A tryptophan on a loop, close to a helix bearing a methionine, marks the site we are looking at today. Our target is a VOC domain-containing protein from Actinomycetes, and our binder is a 63-residue miniprotein. Every structure and binding effect here, however believable, is a prediction rather than a measurement.

Here is the target: MAGGRDPRTRLDALARRRQRMTVRGIDHVGVTVPDLDAATEFFARAFGAEVLYDTLPRAHGPKGGWATERRLGVPQGTAEVAVRMLRLPNGPGIELFEFSGPRQGGAALPCDLGWQHVALYVDDLDEALRMVMEAGGVWLSEPVPLPGPEAGERNRFAYCRTPWGGTVELLTYPDAQPYEKETDQRRWRP

And here is the starting binder, our first working design: MLSPEERKEEAEIAKKQIKNLKKLIDPDSPFYNPNYVDPTKRHAEELKEMIKYFEKLVKKFEK

Structure prediction before any mutation:
């Protein structure tokens, strides 16, 4: 099939180029955790994550002080204890931060302003939820149908919590989604 | 609907969820945060409601 004559193929290519001019996508997601090694074990057991590297190994000692506080926008007396990049089997990295300091809030509830959750695509949602529980997490409900424009007979999701209270969505959508009839744009897929 | 074996399994799952939730307040857990502040008590109330939910499931499935 010769591609150079199809106007939609050219328009799609131009749109992709425009989307890459400044931002090319999510590179990673940062997560503050109470214990970096225990959180690493959770992500490994629940989601097959692997350590890619440590940007701040614990053995180097905490990194703090005024410059660190200003760069990160954290309260006075807060220090980075350890920082680690994880990779999942596909997609962006997960960057773990462990801090020390005088005060620290708990994981945000989904109704709080900020990043609410991260969604992970899985092939077997029931098995993924069991893996989360065995690793020390909690699921909030049994799987339910994806709504409206995402709906399909086998399209399901569930919210769960990490052991430190962060919100993660697990989802699968092997069926075509109704929004696909309304646009040629497609969601990024792992 | 659920078989007796499936009901027993659901009860054990709910018990495991309760055990995992309580690690947030267990000082010996690596997931316990000793610097935690909860000035509005919203997180403590949410934790209590989640535990109550799973306790109801245990009761339901052990009948």
């Amino acid at each position: 099939m010769a591609g150079g004559r199809d106007p939609r193929t050219r328009l799609d290519a131009l749109a992709r180029r425009r989307q890459r001019m400044t931002v090319r996508g999510i590179d990673h997601v940062g997560v503050t955790v109470p214990d970096l090694d225990a959180a690493t074990e959770f992500f490994a057991r629940a989601f097959g994550a692997e350590v890619l590297y440590d940007t701040l190994p614990r053995a180097h000692g905490p990194k703090g002080g005024w410059a660190t506080e200003r760069r990160l926008g954290v309260p006075q007396g807060t220090a980075e204890v350890a920082v680690r990049m994880l990779r999942l089997p596909n997609g962006p990295g997960i960057e773990l931060f462990e801090f020390s300091g005088p005060r620290q809030g708990g994981a945000a509830l989904p109704c709080d302003l900020g990043w609410q959750h991260v969604a992970l695509y899985v092939d077997d949602l029931d098995e993924a939820l069991r893996m989360v529980m065995e690793a020390g997490g909690v699921w909030l409900s049994e799987p339910v149908p994806l709504p409206g424009p995402e709906a399909g007979e086998r399209n399901r999701f569930a919210y769960c919590r990490t052991p430190w209270g962060g919100t993660v969505e697990l989802l699968t959508y092997p069926d075509a989604q109704p929004y696909e009839k309304e646009t040629d744009q497609r969601r990024w897929r792992p | 609907m659920l078989s007796p074996e499936e009901r027993k399994e659901e009860a054990e799952i709910a018990k495991k969820q309760i055990k995992n939730l309580k690690k947030l307040i267990d000082p010996d857990s690596p997931f316990y945060n000793p610097n935690y502040v909860d000035p509005t008590k919203r997180h403590a109330e949410e934790l209590k409601e989640m535990i109550k939910y799973f306790e109801k499931l245990v009761k339901k499935f052990e009948k």

## Candidate 1: a loop aromatic

We begin with p.Phe31Leu in the binder's loop, where the phenylalanine nestles against target Pro34, Ala38, Pro163 and Trp164. The substitution is expected to reduce affinity sharply. No reliable binding pose emerges, perhaps because leucine cannot span this hydrophobic patch as a broad ring does.

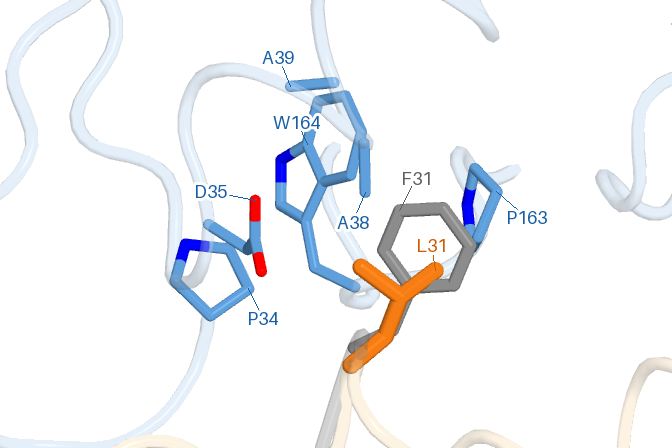
Here p.Phe31Leu appears with the old side chain gray, the new one orange, and target residues including Pro163 and Trp164 blue. These views use one predicted model apiece and draw its polar contacts as dashes; the text counts only contacts that most of the models share.

## Candidate 2: a loop proline

With p.Pro34Glu, we replace a binder proline that has no lasting contact with the target. The modelled interface improves, and this becomes the working design. Glutamate makes no lasting contact either, while binder Asn33 loses its hydrogen bond to target Gln104 and binder Tyr36 its packing against Gly105 and Gly106. The contacts do not explain the gain, though removing proline may let the loop settle differently.

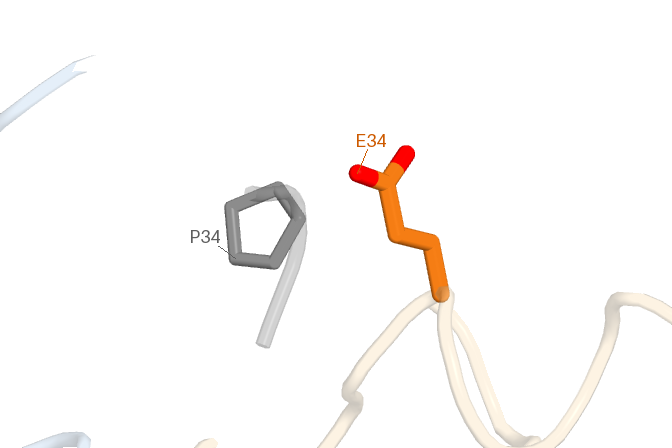
For p.Pro34Glu, the old binder is laid onto the new pose, with no target residue near enough to draw.

## Candidate 3: a longer amide

Next door, p.Asn33Gln lengthens a residue that now only grazes target Gly105 and Gly106. This is a poorer predicted binder, so we set it aside. Glutamine brushes target Pro34 and Gly106, and such faint contacts offer no clear explanation.

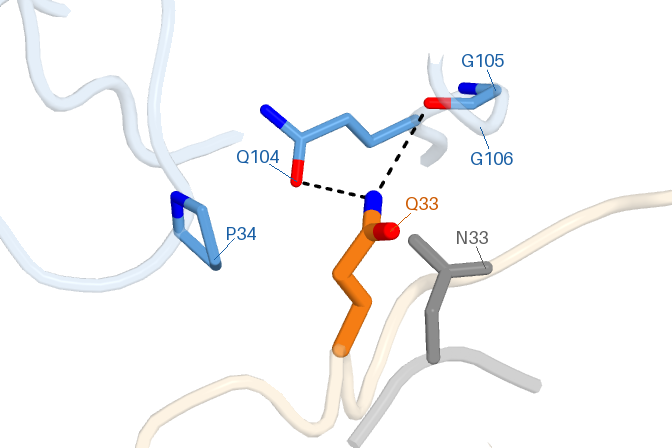
We see p.Asn33Gln beside target Pro34, Gln104, Gly105 and Gly106.

## Candidate 4: the first helix

Now take p.Lys16Leu, p.Gln17Val and p.Asn20Leu together. In the working design, Lys16 lies against target Met133 and pairs with Glu134. Binder Gln17 touches Met133, Val138 and Trp139, hydrogen-bonding to the tryptophan's backbone. Binder Asn20 rests on Gly136 and bonds to the backbone of Met133 and Gly137.

The combination is predicted to destabilize the complex severely, and we drop it. No dependable pose remains. Hydrocarbon side chains cannot supply those polar interactions, a likely cause, although we cannot single out one substitution.

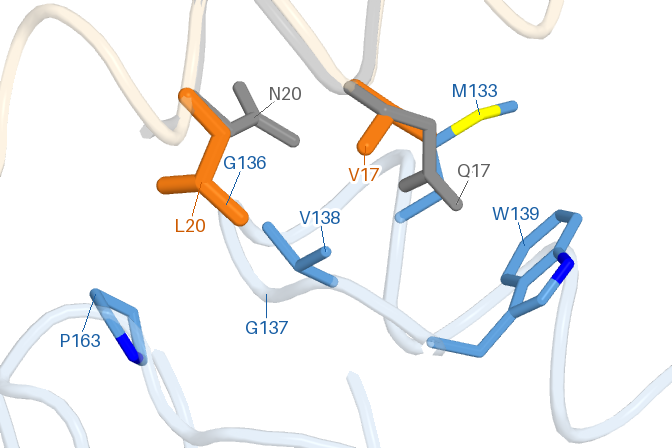
Overlaid on the earlier pose, p.Gln17Val and p.Asn20Leu face target Met133 and Gly136 through Trp139.

## Candidate 5: the loop tyrosine

The substitution p.Tyr36Leu removes a ring that skims target Ala107, Trp164 and Gly165. It is computed to be strongly unfavorable and is discarded. Leucine keeps no stable contact, though binder Asn35 gains a hydrogen bond to the backbone of target Gln104. So little lost contact hardly explains the result; perhaps tyrosine supports the loop's shape.

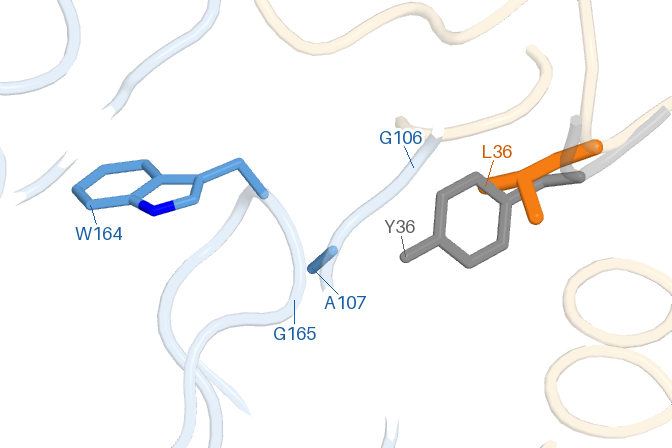
Target Gly106, Ala107, Trp164 and Gly165 accompany p.Tyr36Leu.

## Candidate 6: helix and loop

Consider p.Asn20Val, p.Leu21Ile and p.Pro30Tyr. Asn20 makes the backbone bonds we just met, Leu21 leans on target Val138, and Pro30 meets target Asp35 and Ala38. The modelled interface deteriorates badly, and the working design stands. There is no trustworthy pose to inspect. Losing Asn20's amide is again a suspect, but either accompanying substitution could contribute.

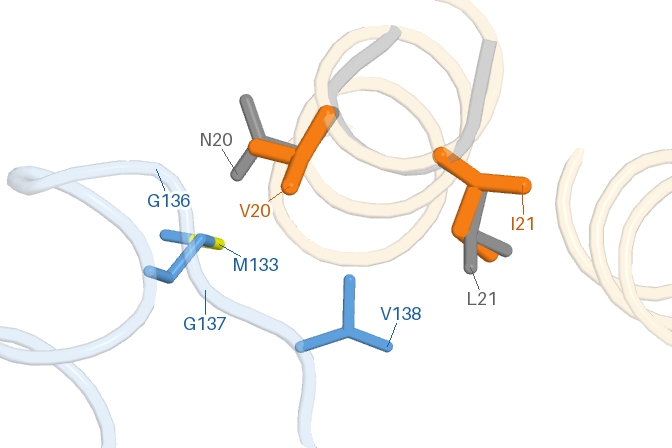
The earlier pose frames p.Asn20Val and p.Leu21Ile near target Met133, Gly136, Gly137 and Val138.

## Candidate 7: position 17 alone

Here p.Gln17Leu changes just the glutamine that touches target Met133 and Val138 and bonds to Trp139's backbone. Expected affinity falls steeply, so we leave it behind. The model finds no convincing pose. Leucine is similar in size but cannot hydrogen-bond through its side chain, suggesting that this spot needs a polar partner despite its greasy surroundings.

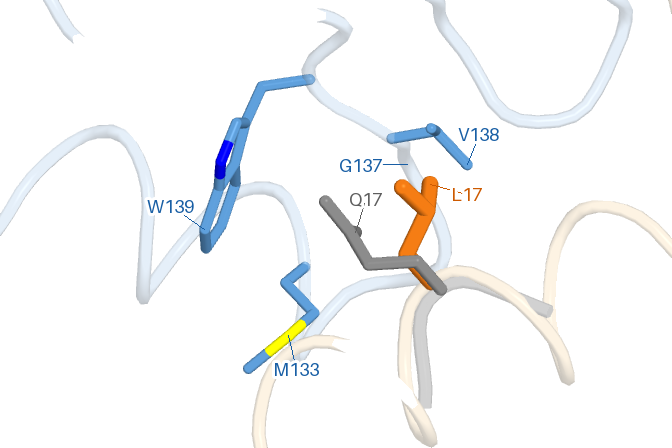
Placed on the earlier pose, p.Gln17Leu sits beside target Met133, Val138 and Trp139.

## Candidate 8: both helices

We combine p.Ile13Leu, p.His43Asp and p.Lys56Arg. Ile13 contacts target Met133 and Trp139, His43 rests on Gly106 and bonds to Ala107's backbone, and Lys56 has no regular partner. Predicted affinity is essentially unchanged, and the candidate is not adopted.

Leucine retains only Met133, aspartate grazes Gly106, and arginine stays unengaged. Meanwhile, binder Asn35 and Tyr36 gain hydrogen bonds to the backbone of target Gln104 and Ala107, respectively, possibly offsetting the losses.

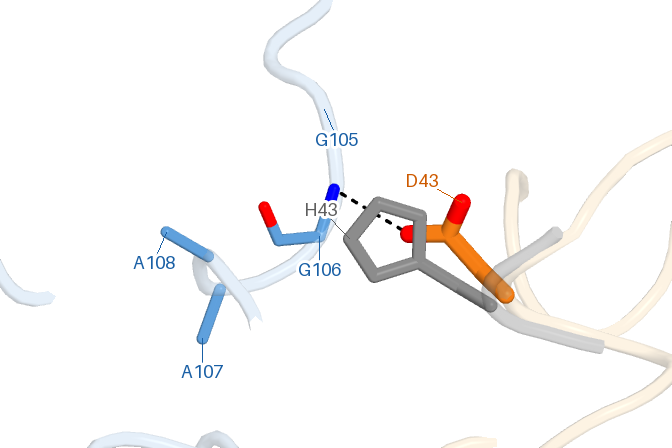
This view shows p.His43Asp with target Gly105 through Ala108.

## Candidate 9: position 31 revisited

We repeat p.Phe31Leu, now with binder Glu34 present and the ring contacting target Ala38, Pro163 and Trp164. It is a much poorer predicted binder and is rejected. Again no reliable pose appears, reinforcing the inference that this patch needs the larger, flat side chain.

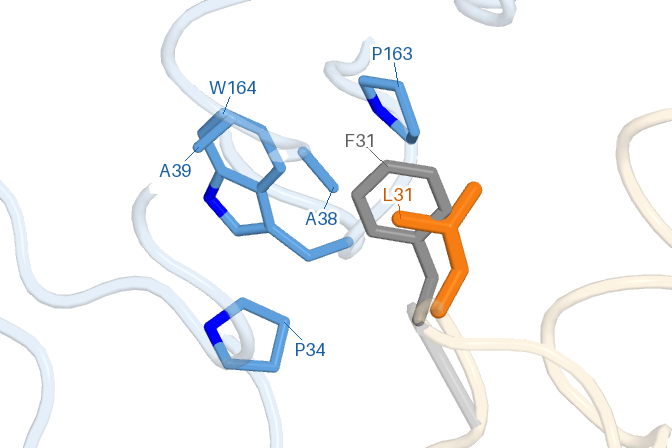
Superimposed on the earlier pose, p.Phe31Leu lies near target Ala38, Pro163 and Trp164.

## Candidate 10: charges and an amide

Take p.Glu10Lys, p.Gln17Asn and p.Lys48Arg. Binder Glu10 sits near the like-charged target Glu142, Gln17 contacts Met133, Val138 and Trp139, and Lys48 has no consistent contact. Together they are expected to enhance affinity, and all three enter the working design.

Lys10 forms a salt bridge with Glu142. Asn17 gives up Met133 but keeps its other packing and the bond to Trp139's backbone. Arg48 stays free, and binder Asn35 gains a bond to target Gln104's backbone. Turning repulsion into attraction is an appealing explanation, but this candidate does not isolate it.

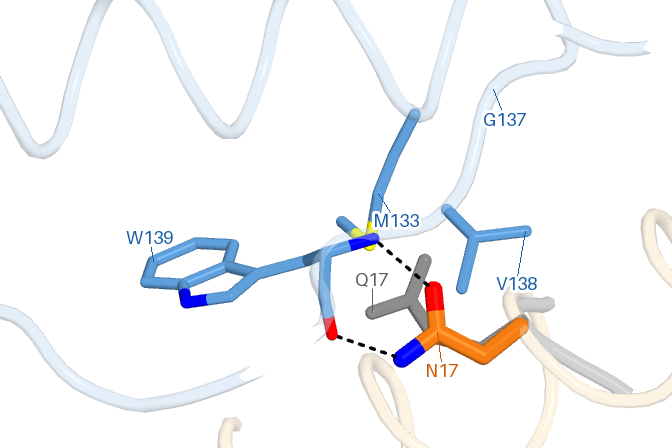
We see p.Gln17Asn with target Met133, Gly137, Val138 and Trp139.

## Candidate 11: position 36 revisited

With p.Tyr36Val, we shrink the residue lightly touching target Ala107, Trp164 and Gly165. This is predicted to destabilize the complex, so tyrosine stays. Valine has no persistent contact, while binder Phe54 picks up target Leu140. As with leucine, a role for the ring in shaping the loop is only a guess.

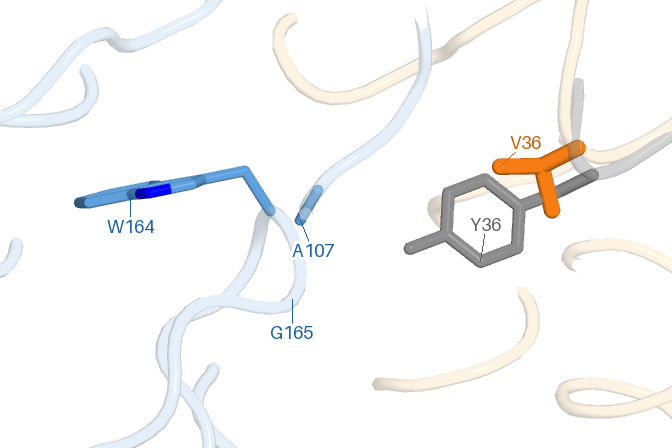
Here p.Tyr36Val is drawn with target Ala107, Trp164 and Gly165.

## Candidate 12: away from the interface

The substitutions p.Ser3Thr, p.Lys52Ala and p.Lys56Arg all replace residues without sustained target contacts. The set is computed to be neutral and is not carried forward. The replacements make no such contacts either, which probably accounts for the indifference.

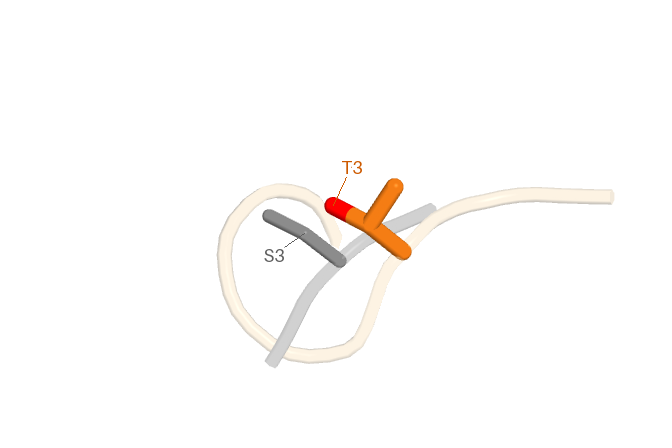
The close-up of p.Ser3Thr has no target residue within drawing range.

## Candidate 13: packing and charge

Now come p.Ile13Leu, p.Asn17Gln and p.Arg42Gln. Ile13 touches target Met133 and Trp139, Asn17 engages Val138 and Trp139, and Arg42 lies along Leu109 while pairing with Asp112. The modelled interface deteriorates, and we keep the working design.

Leu13 preserves the packing, and Gln17 keeps the backbone bond while regaining Met133. Gln42 holds Leu109 but loses the salt bridge, a plausible cause that we cannot separate from the other changes.

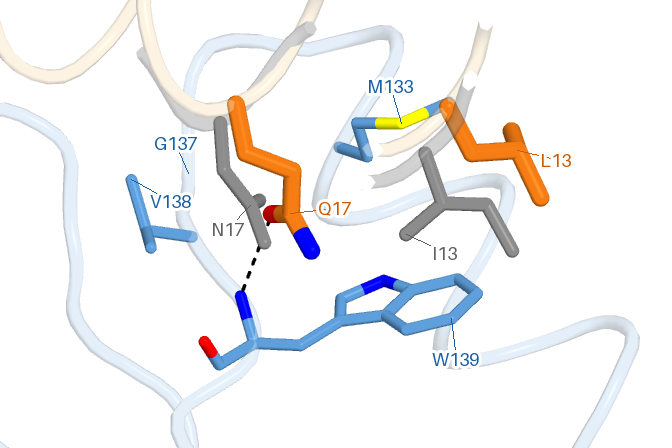
Both p.Asn17Gln and p.Ile13Leu appear near target Met133, Val138 and Trp139.

## Candidate 14: a loop asparagine

In p.Asn35Ala, we trim a residue that bonds to target Gln104's backbone and contacts Gly105. Predicted binding holds about level, and we retain asparagine. Alanine merely brushes Gly105 and Gly106, but its neighbors may compensate. Binder Asn33 and His43 gain bonds to the backbone of Gly105 and Gly106, respectively, and binder Tyr36 settles against Gly106.

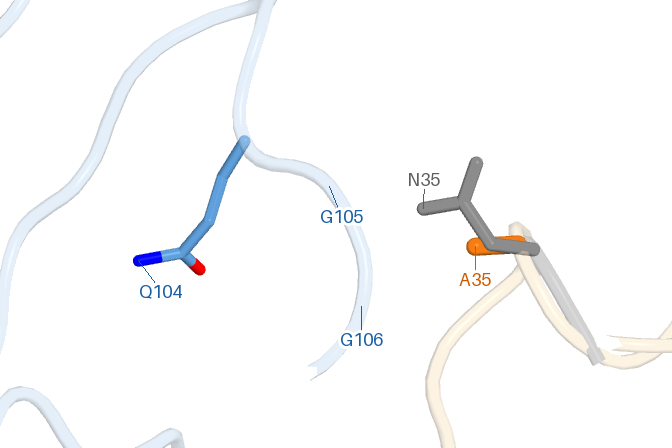
Target Gln104, Gly105 and Gly106 are shown around p.Asn35Ala.

## Candidate 15: across the binding face

Consider p.Ile13Met, p.Lys16His and p.Phe31Leu. Ile13 meets target Met133 and Trp139, Lys16 meets Met133 and Glu134, and Phe31 covers Ala38, Pro163 and Trp164. The trio is computed to be highly unfavorable and is set aside.

Met13 keeps its partners, but His16 loses the salt bridge, and both Leu31 and binder Pro30 lose target Ala38. Binder Phe54 shifts from Val138 to Trp139, while Asn17 and Tyr36 gain contacts with target Trp139 and Gly106, respectively. Given its earlier results alone, p.Phe31Leu probably contributes to the decline.

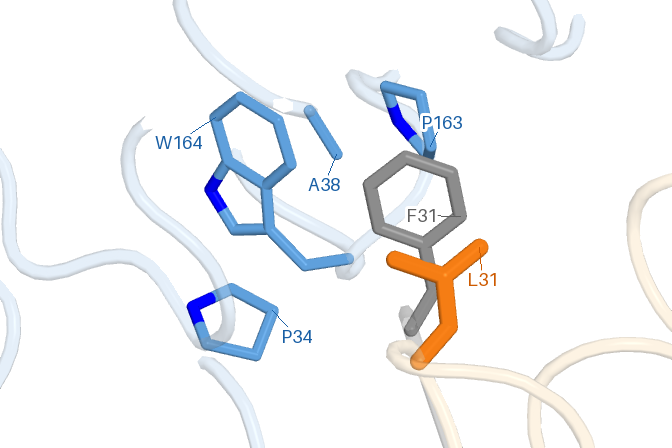
This view places p.Phe31Leu beside target Pro34, Ala38, Pro163 and Trp164.

## What this target wants

Our best design is candidate 10, carrying p.Glu10Lys, p.Gln17Asn, p.Pro34Glu and p.Lys48Arg. It is a far better predicted binder than the start, with a confidently modelled interface.

Its sequence is: MLSPEERKEKAEIAKKNIKNLKKLIDPDSPFYNENYVDPTKRHAEELREMIKYFEKLVKKFEK

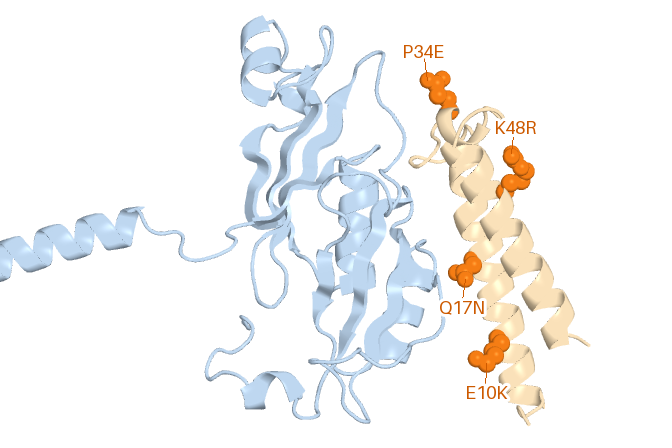
The whole complex shows the target pale blue, the binder pale orange, and side chains changed from the start as orange spheres.

The predictions favor phenylalanine at binder position 31, against target Pro163 and Trp164, and an amide at 17 that can reach Trp139's backbone. Asn20 also bonds to target backbone, though it is never tested alone. Around these, hydrophobic Ile13, Leu21, Leu24 and Phe54 cover target Met133, Val138, Trp139 and Trp164.

The favored design also matches charges: binder Lys10, Lys16 and Arg42 face target Glu142, Glu134 and Asp112, while binder Glu9 faces Arg130. In the binder's loop, the predictions prefer Asn33, Glu34 and Tyr36 for reasons the contacts leave open, and tolerate alanine at 35. They argue most clearly against trading the rings at 31 and 36 for smaller aliphatic side chains, or replacing the first helix's interface amides with hydrocarbon.